Substitutions in a nanobody against a bacterial PIN-family toxin

The target is a putative toxin-antitoxin system toxin component of the PIN family, from bacteria: MKVILDSNVVMAGFLWPGICTRFFDLANSGQIDCFTSSDLIAEIDDVLHREQHAHHVTRTGLSAKQLVAHYRRFAQLIPARKLTEQICRDADDDAVLACALSAQASLIVTGDKDLRVLHPWRDIHILNPSQALRFIEAQATQK

The starting binder is a nanobody (VHH), numbered sequentially along its chain: QVQLQESGGGLVQAGGSLRLSCAASGNTSSTYLMGWYRQAPGKEREFVAAIFRDGFAPYADSVKGRFTISRDNAKNTVYLQMNSLKPEDTAVYYCASGYLEYWGQGTQVTVSS

This is the structural model for those sequences.
Amino acid sequence: MKVILDSNVVMAGFLWPGICTRFFDLANSGQIDCFTSSDLIAEIDDVLHREQHAHHVTRTGLSAKQLVAHYRRFAQLIPARKLTEQICRDADDDAVLACALSAQASLIVTGDKDLRVLHPWRDIHILNPSQALRFIEAQATQK
Amino acid sequence: QVQLQESGGGLVQAGGSLRLSCAASGNTSSTYLMGWYRQAPGKEREFVAAIFRDGFAPYADSVKGRFTISRDNAKNTVYLQMNSLKPEDTAVYYCASGYLEYWGQGTQVTVSS
């Protein structure tokens, strides 16, 4: 299954104990194929450098650069063309949609309501982390 | 809740080796990233090494090439193999998980010259 993780899901997987780290385990075991783009990597890097997250990044014992490098070990970088028109209010959200189209992804994992209201979008599921995990598990077990 | 139990500390001569262990029990989602930190008397606690569940392992520059972190995911246990020990490595070594939310009680490592 081809999956896009939005930048805040990736950040949460690095900075907090919780459900988002499960997607890293699924990608590393080959149960999902995680894709990213240069635009999404740049957003993850930007988010990890925000002052409000500096204490949490320091708590990992790693730099933002090291965290991005870890994500790049299992997230496949692809060229993603920008959308021909803006779909979301925030252009950074359109980068998620563009990456999903270019990857031919089945799933976008995001907590962002502006993205989730589009679900389903061009046969792409747009689900929050809890819903996404249940969806992945149901596909794996032939429900 | 995660509980962490360190073992393997002790007294060793400079140039010697020790192997530390940290066994984790409880919520496995909190053990995705585990690490070793150390605190010498009068100093702040400092990063030594970390390891992700997939085996990716960053190190502090002061220990690269001398220390090796590893993990056994089936036992939920992390190891720190410490070789070529120096008196400067003398500290209490702490295991941490849950992005530094959970800490072990610490194990003393003393390196005599």

All structures and changes in binding described here are a model's predictions, not measurements.

1. P58N, in the binder's CDR2, is computed to be favorable. The model cannot place the starting design on the target with confidence, whereas in the variant N58 rests against target L62 and hydrogen-bonds to target Q66. Asparagine offers an amide that proline lacks and also frees the backbone, and either change may help. This variant becomes the reference, the best design so far, on which the next substitution is made.

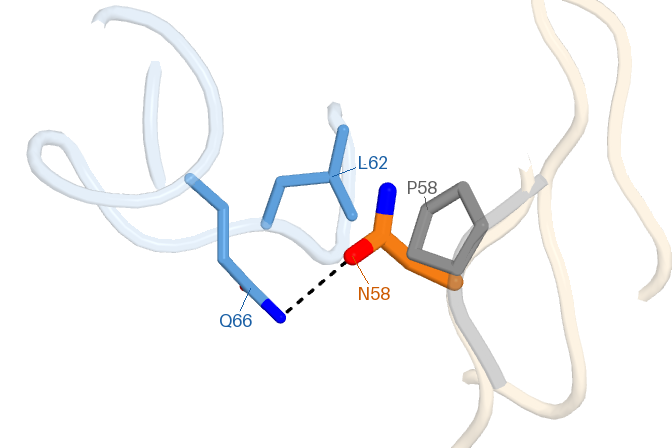
P58N beside target L62 and Q66, with the old side chain in gray, the new one in orange and the target's residues in blue. Throughout, dashed lines are the polar contacts of just the one model drawn; the text follows the consensus of the predictions, so the two can differ.

2. With Y32V, in CDR1, predicted affinity decreases sharply. The reference tyrosine lies against target T21, F24, D25 and H70 and hydrogen-bonds to N28 and H70, while the variant has no reliable binding mode. Valine is probably too short to span this patch, and it has no hydroxyl for the polar partners. Y32 stays.

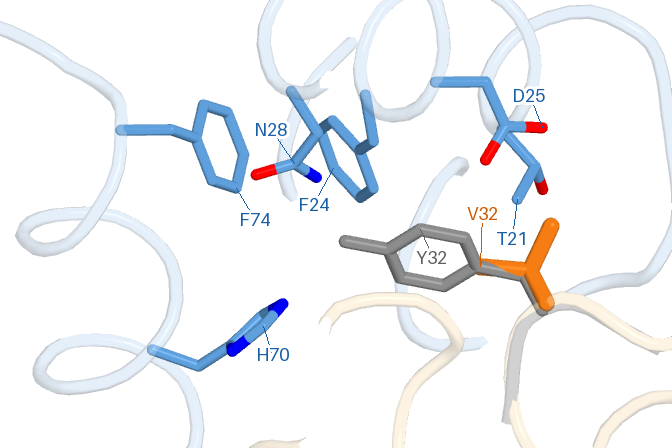
Y32V laid onto the reference pose, with target T21, F24, D25, N28 and H70.

3. L100E, in CDR3, is predicted to be about neutral. Both side chains contact target R59, and glutamate adds a salt bridge to it. Meanwhile, binder N58 trades its hydrogen bond to target Q66 for one to the backbone of target G61. A salt bridge need not bring a net gain, and here the cost of taking water away from the charges may cancel it. The reference keeps L100.

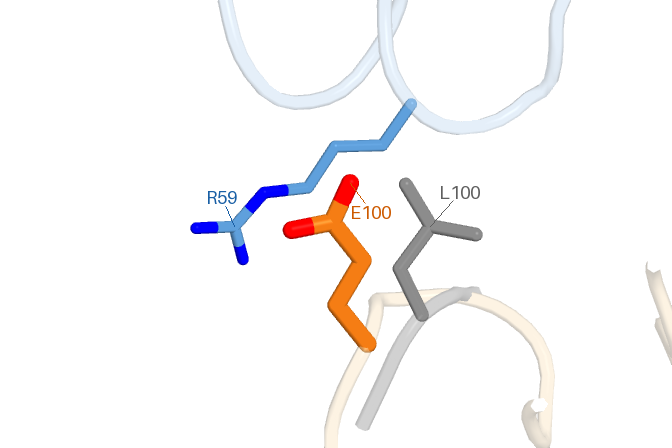
L100E next to target R59.

4. F52V, in CDR2, makes the nanobody more likely to bind, by the model. Phenylalanine touches target F14, L62 and H70, and valine keeps only H70. Binder Y99 also loses a hydrogen bond to the backbone of target G13. In return, binder A50 meets target G61, binder F56 meets target L62, and binder N58 hydrogen-bonds to the G61 backbone. The smaller side chain seems to let the rest of the loop settle closer, and V52 is carried forward.

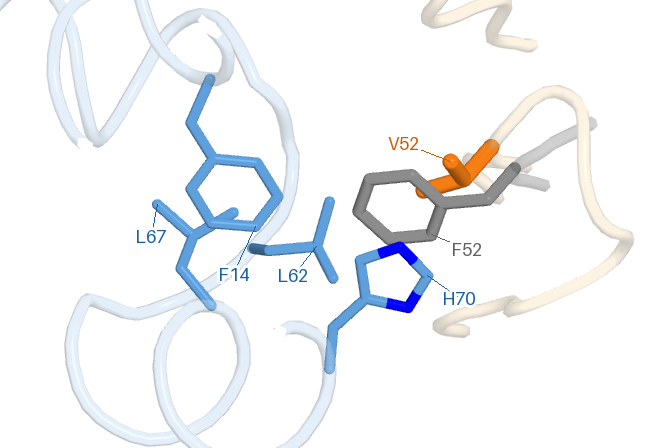
F52V among target F14, L62, L67 and H70.

5. D54F, also in CDR2, is predicted to be strongly deleterious. Aspartate contacts and hydrogen-bonds to target N28 and H70, but with phenylalanine the model finds no convincing pose. The likely cause is that a bulky nonpolar ring cannot stand in for a small carboxylate at this polar site. D54 is retained.

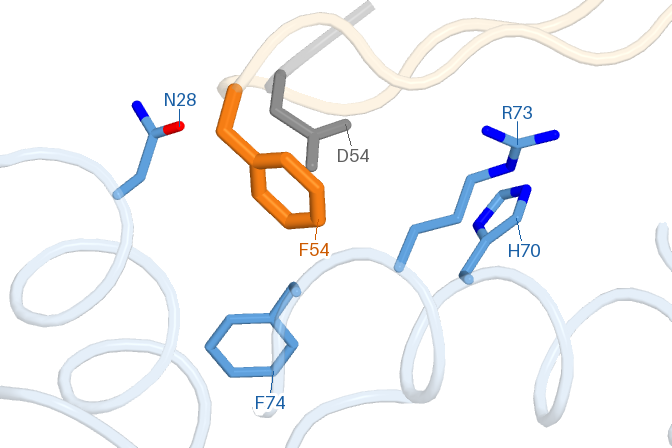
D54F with target N28, H70, R73 and F74.

6. N58Q is computed to be highly unfavorable. In the reference, this CDR2 asparagine sits against target L62 and Q66 and hydrogen-bonds to both Q66 and the G61 backbone. The glutamine variant cannot be placed with confidence. Because the amide is the same and only one methylene is added, the site appears sensitive to reach as well as chemistry. N58 stays.

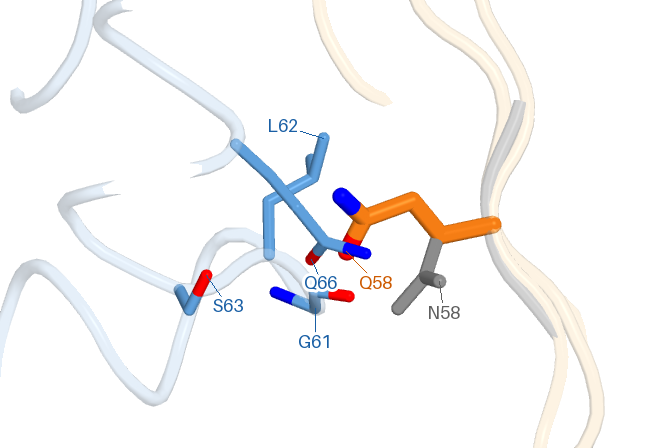
N58Q superimposed on the reference pose, with target G61, L62, S63 and Q66.

7. Predicted affinity increases with S29D, in CDR1. Serine only grazes target P17, whereas aspartate lies against target G18 and forms a salt bridge with R22. The gain plausibly comes from giving a nearly idle position a charge that complements the target. D29 joins the reference.

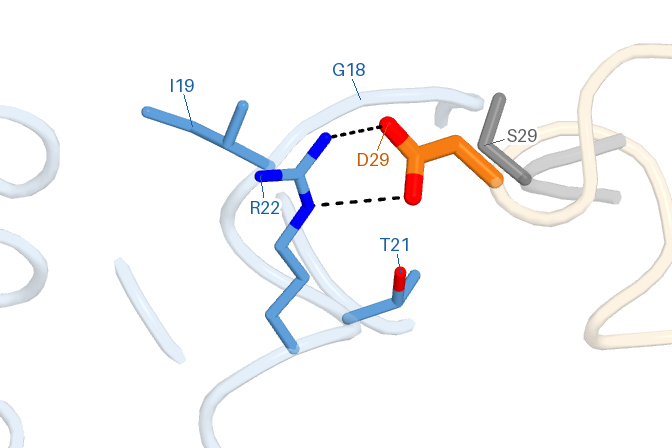
S29D near target G18, I19, T21 and R22.

8. R53H, in CDR2, leaves the nanobody far less likely to bind, by the model. Arginine forms a salt bridge with target D25, and the histidine variant has no dependable pose. Histidine is shorter and mostly uncharged at neutral pH, so it probably cannot sustain that pairing. R53 is kept.

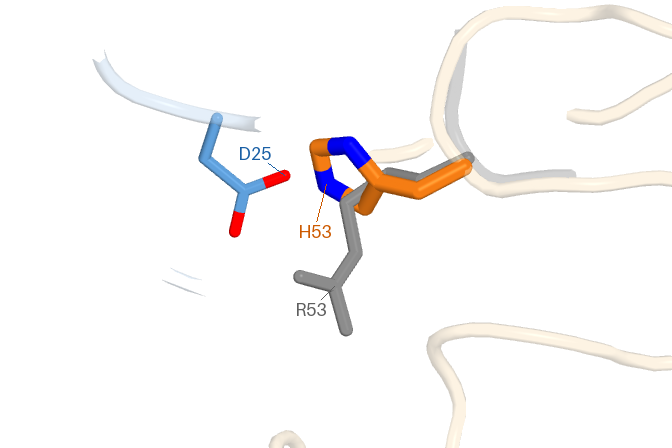
R53H laid onto the reference pose, beside target D25.

9. For F56N, in CDR2, the prediction is strongly deleterious. The phenylalanine ring lies against target L62, Q66, H70 and R73, and with asparagine the binder's placement becomes uncertain. Even polar side chains offer carbon surfaces for a ring to cover, which a small amide presumably does poorly. The reference is unchanged.

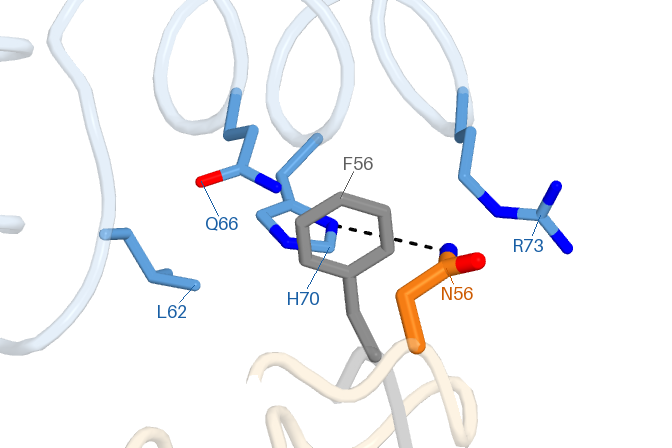
F56N with target L62, Q66, H70 and R73.

10. E101S, in CDR3, brings a large decrease in predicted affinity. Glutamate only brushes target P17 and R59, and serine makes no consistent contact. Elsewhere, binder D54 gains a salt bridge with target R73, but binder A50 leaves target G61 and binder Y99 loses a hydrogen bond to the backbone of target F14. The direct contacts do not explain so large a loss, which may arise through the loop's shape. Serine is not adopted.

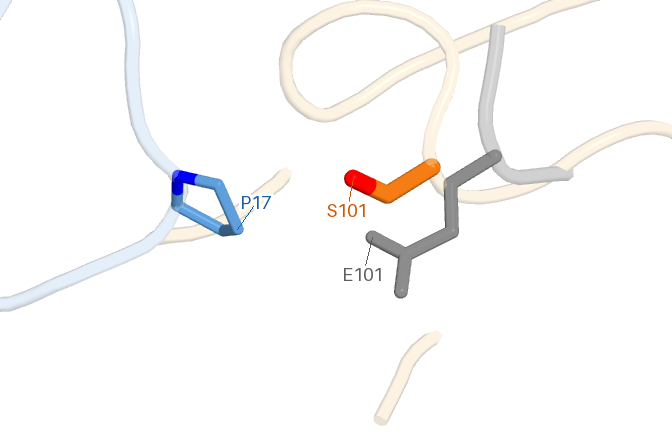
E101S near target P17.

11. D29Y, in CDR1, is computed to be very unfavorable. Tyrosine keeps the contact with target G18 and adds I19, but gives up the salt bridge with R22. Taken with the result for serine, this suggests that negative charge matters more here than added surface. D29 remains.

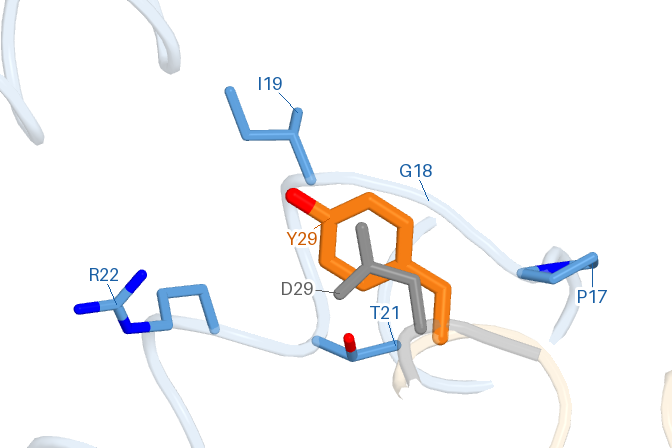
D29Y alongside target P17, G18, I19, T21 and R22.

12. L33I, in CDR1, is predicted to be beneficial. Leucine touches target T60, while isoleucine reaches both T60 and L62, and binder V52 now meets L62 as well. The two isomers differ only in branching, so the gain probably reflects a closer fit of shapes. The variant becomes the reference.

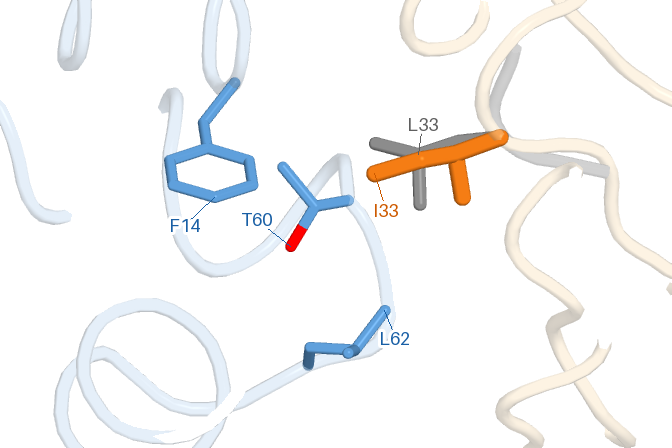
L33I with target F14, T60 and L62.

13. Predicted affinity decreases steeply with F56H, in CDR2. In the current reference, phenylalanine rests on target L62 and Q66, whereas histidine merely skims L62 and H70. Binder D54 gains contact with target H70, and binder Y99 loses its hydrogen bond to the target F14 backbone. As with asparagine, a smaller and more polar side chain seems a poor cover for L62, even when it is aromatic. F56 stays.

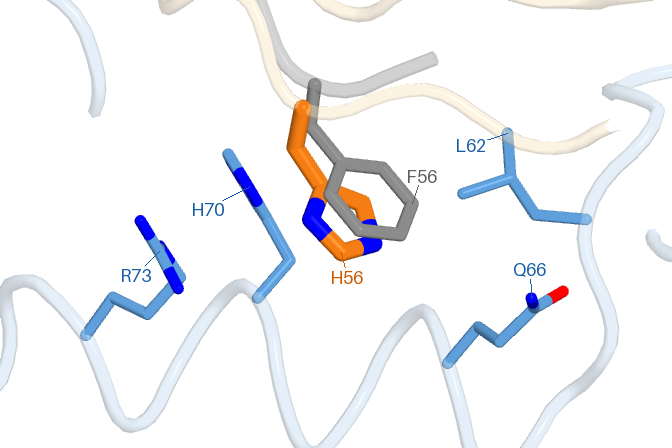
F56H among target L62, Q66, H70 and R73.

14. E101P, in CDR3, is computed to be favorable. Glutamate lightly touches target P17 and R59, and proline grazes only R59, so most changes lie elsewhere. Binder Y32 gains contact with target D25, binder N58 with target L62, and framework Y37 hydrogen-bonds to the target R59 backbone. Binder V52 loses target L62, binder F56 loses target Q66, and binder Y99 gives up its bond to the target F14 backbone, which therefore looks dispensable. Proline may stiffen CDR3 in a useful shape, though the contacts do not establish this. P101 is carried forward.

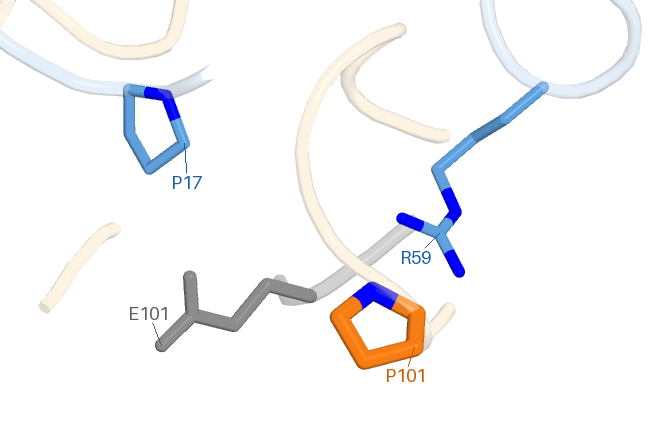
E101P beside target P17 and R59.

15. With P101Q, the nanobody is much less likely to bind, by the model. A faint contact with target R59 gives way to an equally faint one with P17. Binder F56 regains target Q66, but binder Y32 loses target D25, binder N58 loses target L62, and binder Y99 loses its hydrogen bond to the target G13 backbone. None of the four residues seen at position 101 engages the target much, which again points to an indirect effect. The reference keeps P101.

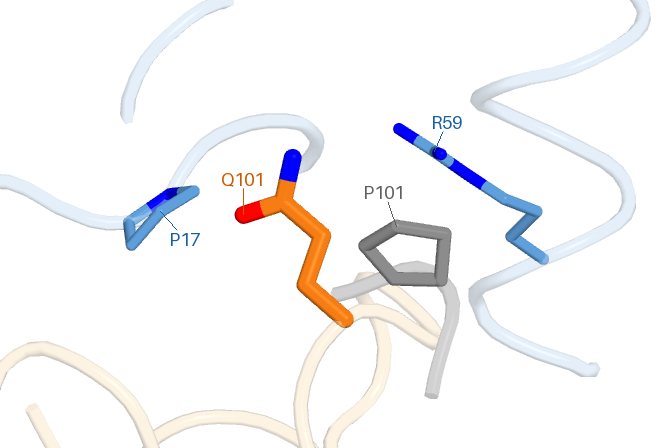
P101Q with target P17 and R59.

16. R53K, in CDR2, is predicted to be deleterious. Lysine preserves both the contact and the salt bridge with target D25, although binder Y32 no longer touches that residue. Positive charge alone thus seems insufficient, and arginine's longer reach and broad guanidinium group may suit the site better than either lysine or histidine. R53 is retained.

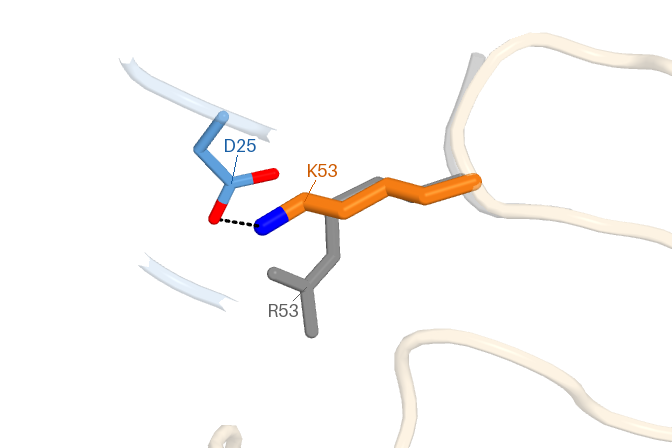
R53K next to target D25.

17. Predicted affinity decreases with Y99L, in CDR3. Tyrosine hydrogen-bonds to the target G13 backbone and lies against F14, L15, W16, P17 and T21, of which leucine keeps only W16 and P17. The backbones of binder G98 and L99 gain hydrogen bonds to target R59, while binder Y32 loses target D25 and binder N58 loses target L62. The new bonds apparently do not repay the loss of the ring and its hydroxyl. Y99 stays.

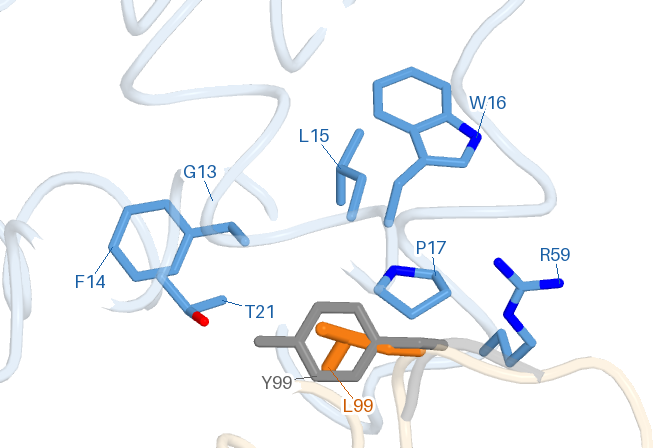
Y99L among target G13, F14, L15, W16, P17, T21 and R59.

18. D54K, in CDR2, is computed to be strongly unfavorable. In this reference, aspartate only brushes target N28 and H70. Lysine finds no lasting contact, and binder F56 loses target L62. Such light contacts hardly account for the size of the effect, although both replacements at position 54 remove a negative charge that may complement nearby target R73. D54 is kept.

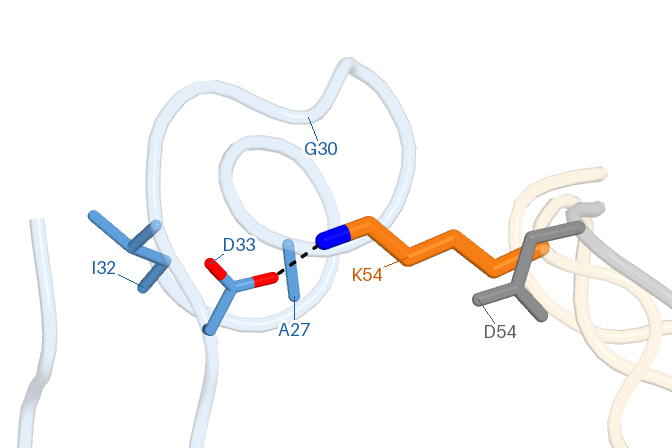
D54K with the reference binder laid onto the variant's pose, showing target A27, G30, I32 and D33.

The best design overall carries S29D+L33I+F52V+N58 in place of P58, together with proline at 101, or in full S29D+L33I+F52V+P58N+E101P. By the model, it is far more likely to bind than the starting nanobody, and its interface is predicted with confidence.

Its sequence is: QVQLQESGGGLVQAGGSLRLSCAASGNTDSTYIMGWYRQAPGKEREFVAAIVRDGFANYADSVKGRFTISRDNAKNTVYLQMNSLKPEDTAVYYCASGYLPYWGQGTQVTVSS

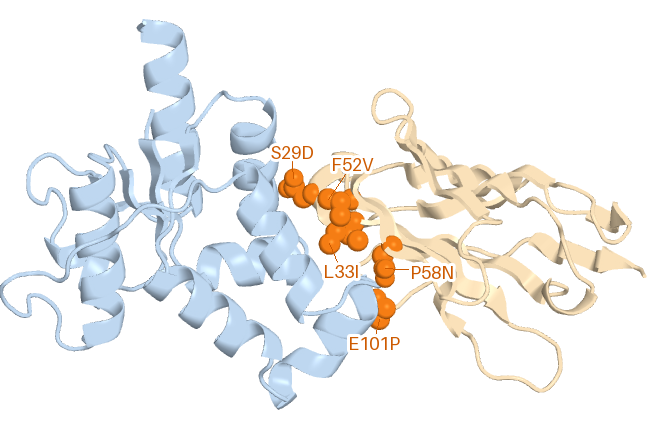
The whole final complex, with the target in pale blue, the binder in pale orange and the side chains that differ from the start as orange spheres.

Against this target, the predictions favor an interface built on three aromatic binder residues. Y32 covers target T21, F24 and D25 and hydrogen-bonds to H70. Y99 spans target F14 to P17 and T21 and bonds to the G13 backbone, while F56 covers target L62. Around target T60 to H70, exact size and shape appear to count, with isoleucine preferred at binder position 33, a compact valine at 52 and asparagine at 58 for its bonds to target G61 and Q66.

The predictions also favor two charge pairs, binder D29 with target R22 and binder R53 with target D25, whereas pairing position 100 with target R59 brings no clear gain. Aspartate at 54 and proline at 101 are preferred despite making little contact, so a lightly touching residue is not necessarily free to change. The substitutions to avoid, by the model, are those that shrink the three aromatics, lengthen N58, replace R53 even with lysine, or remove the acid at 29 or 54.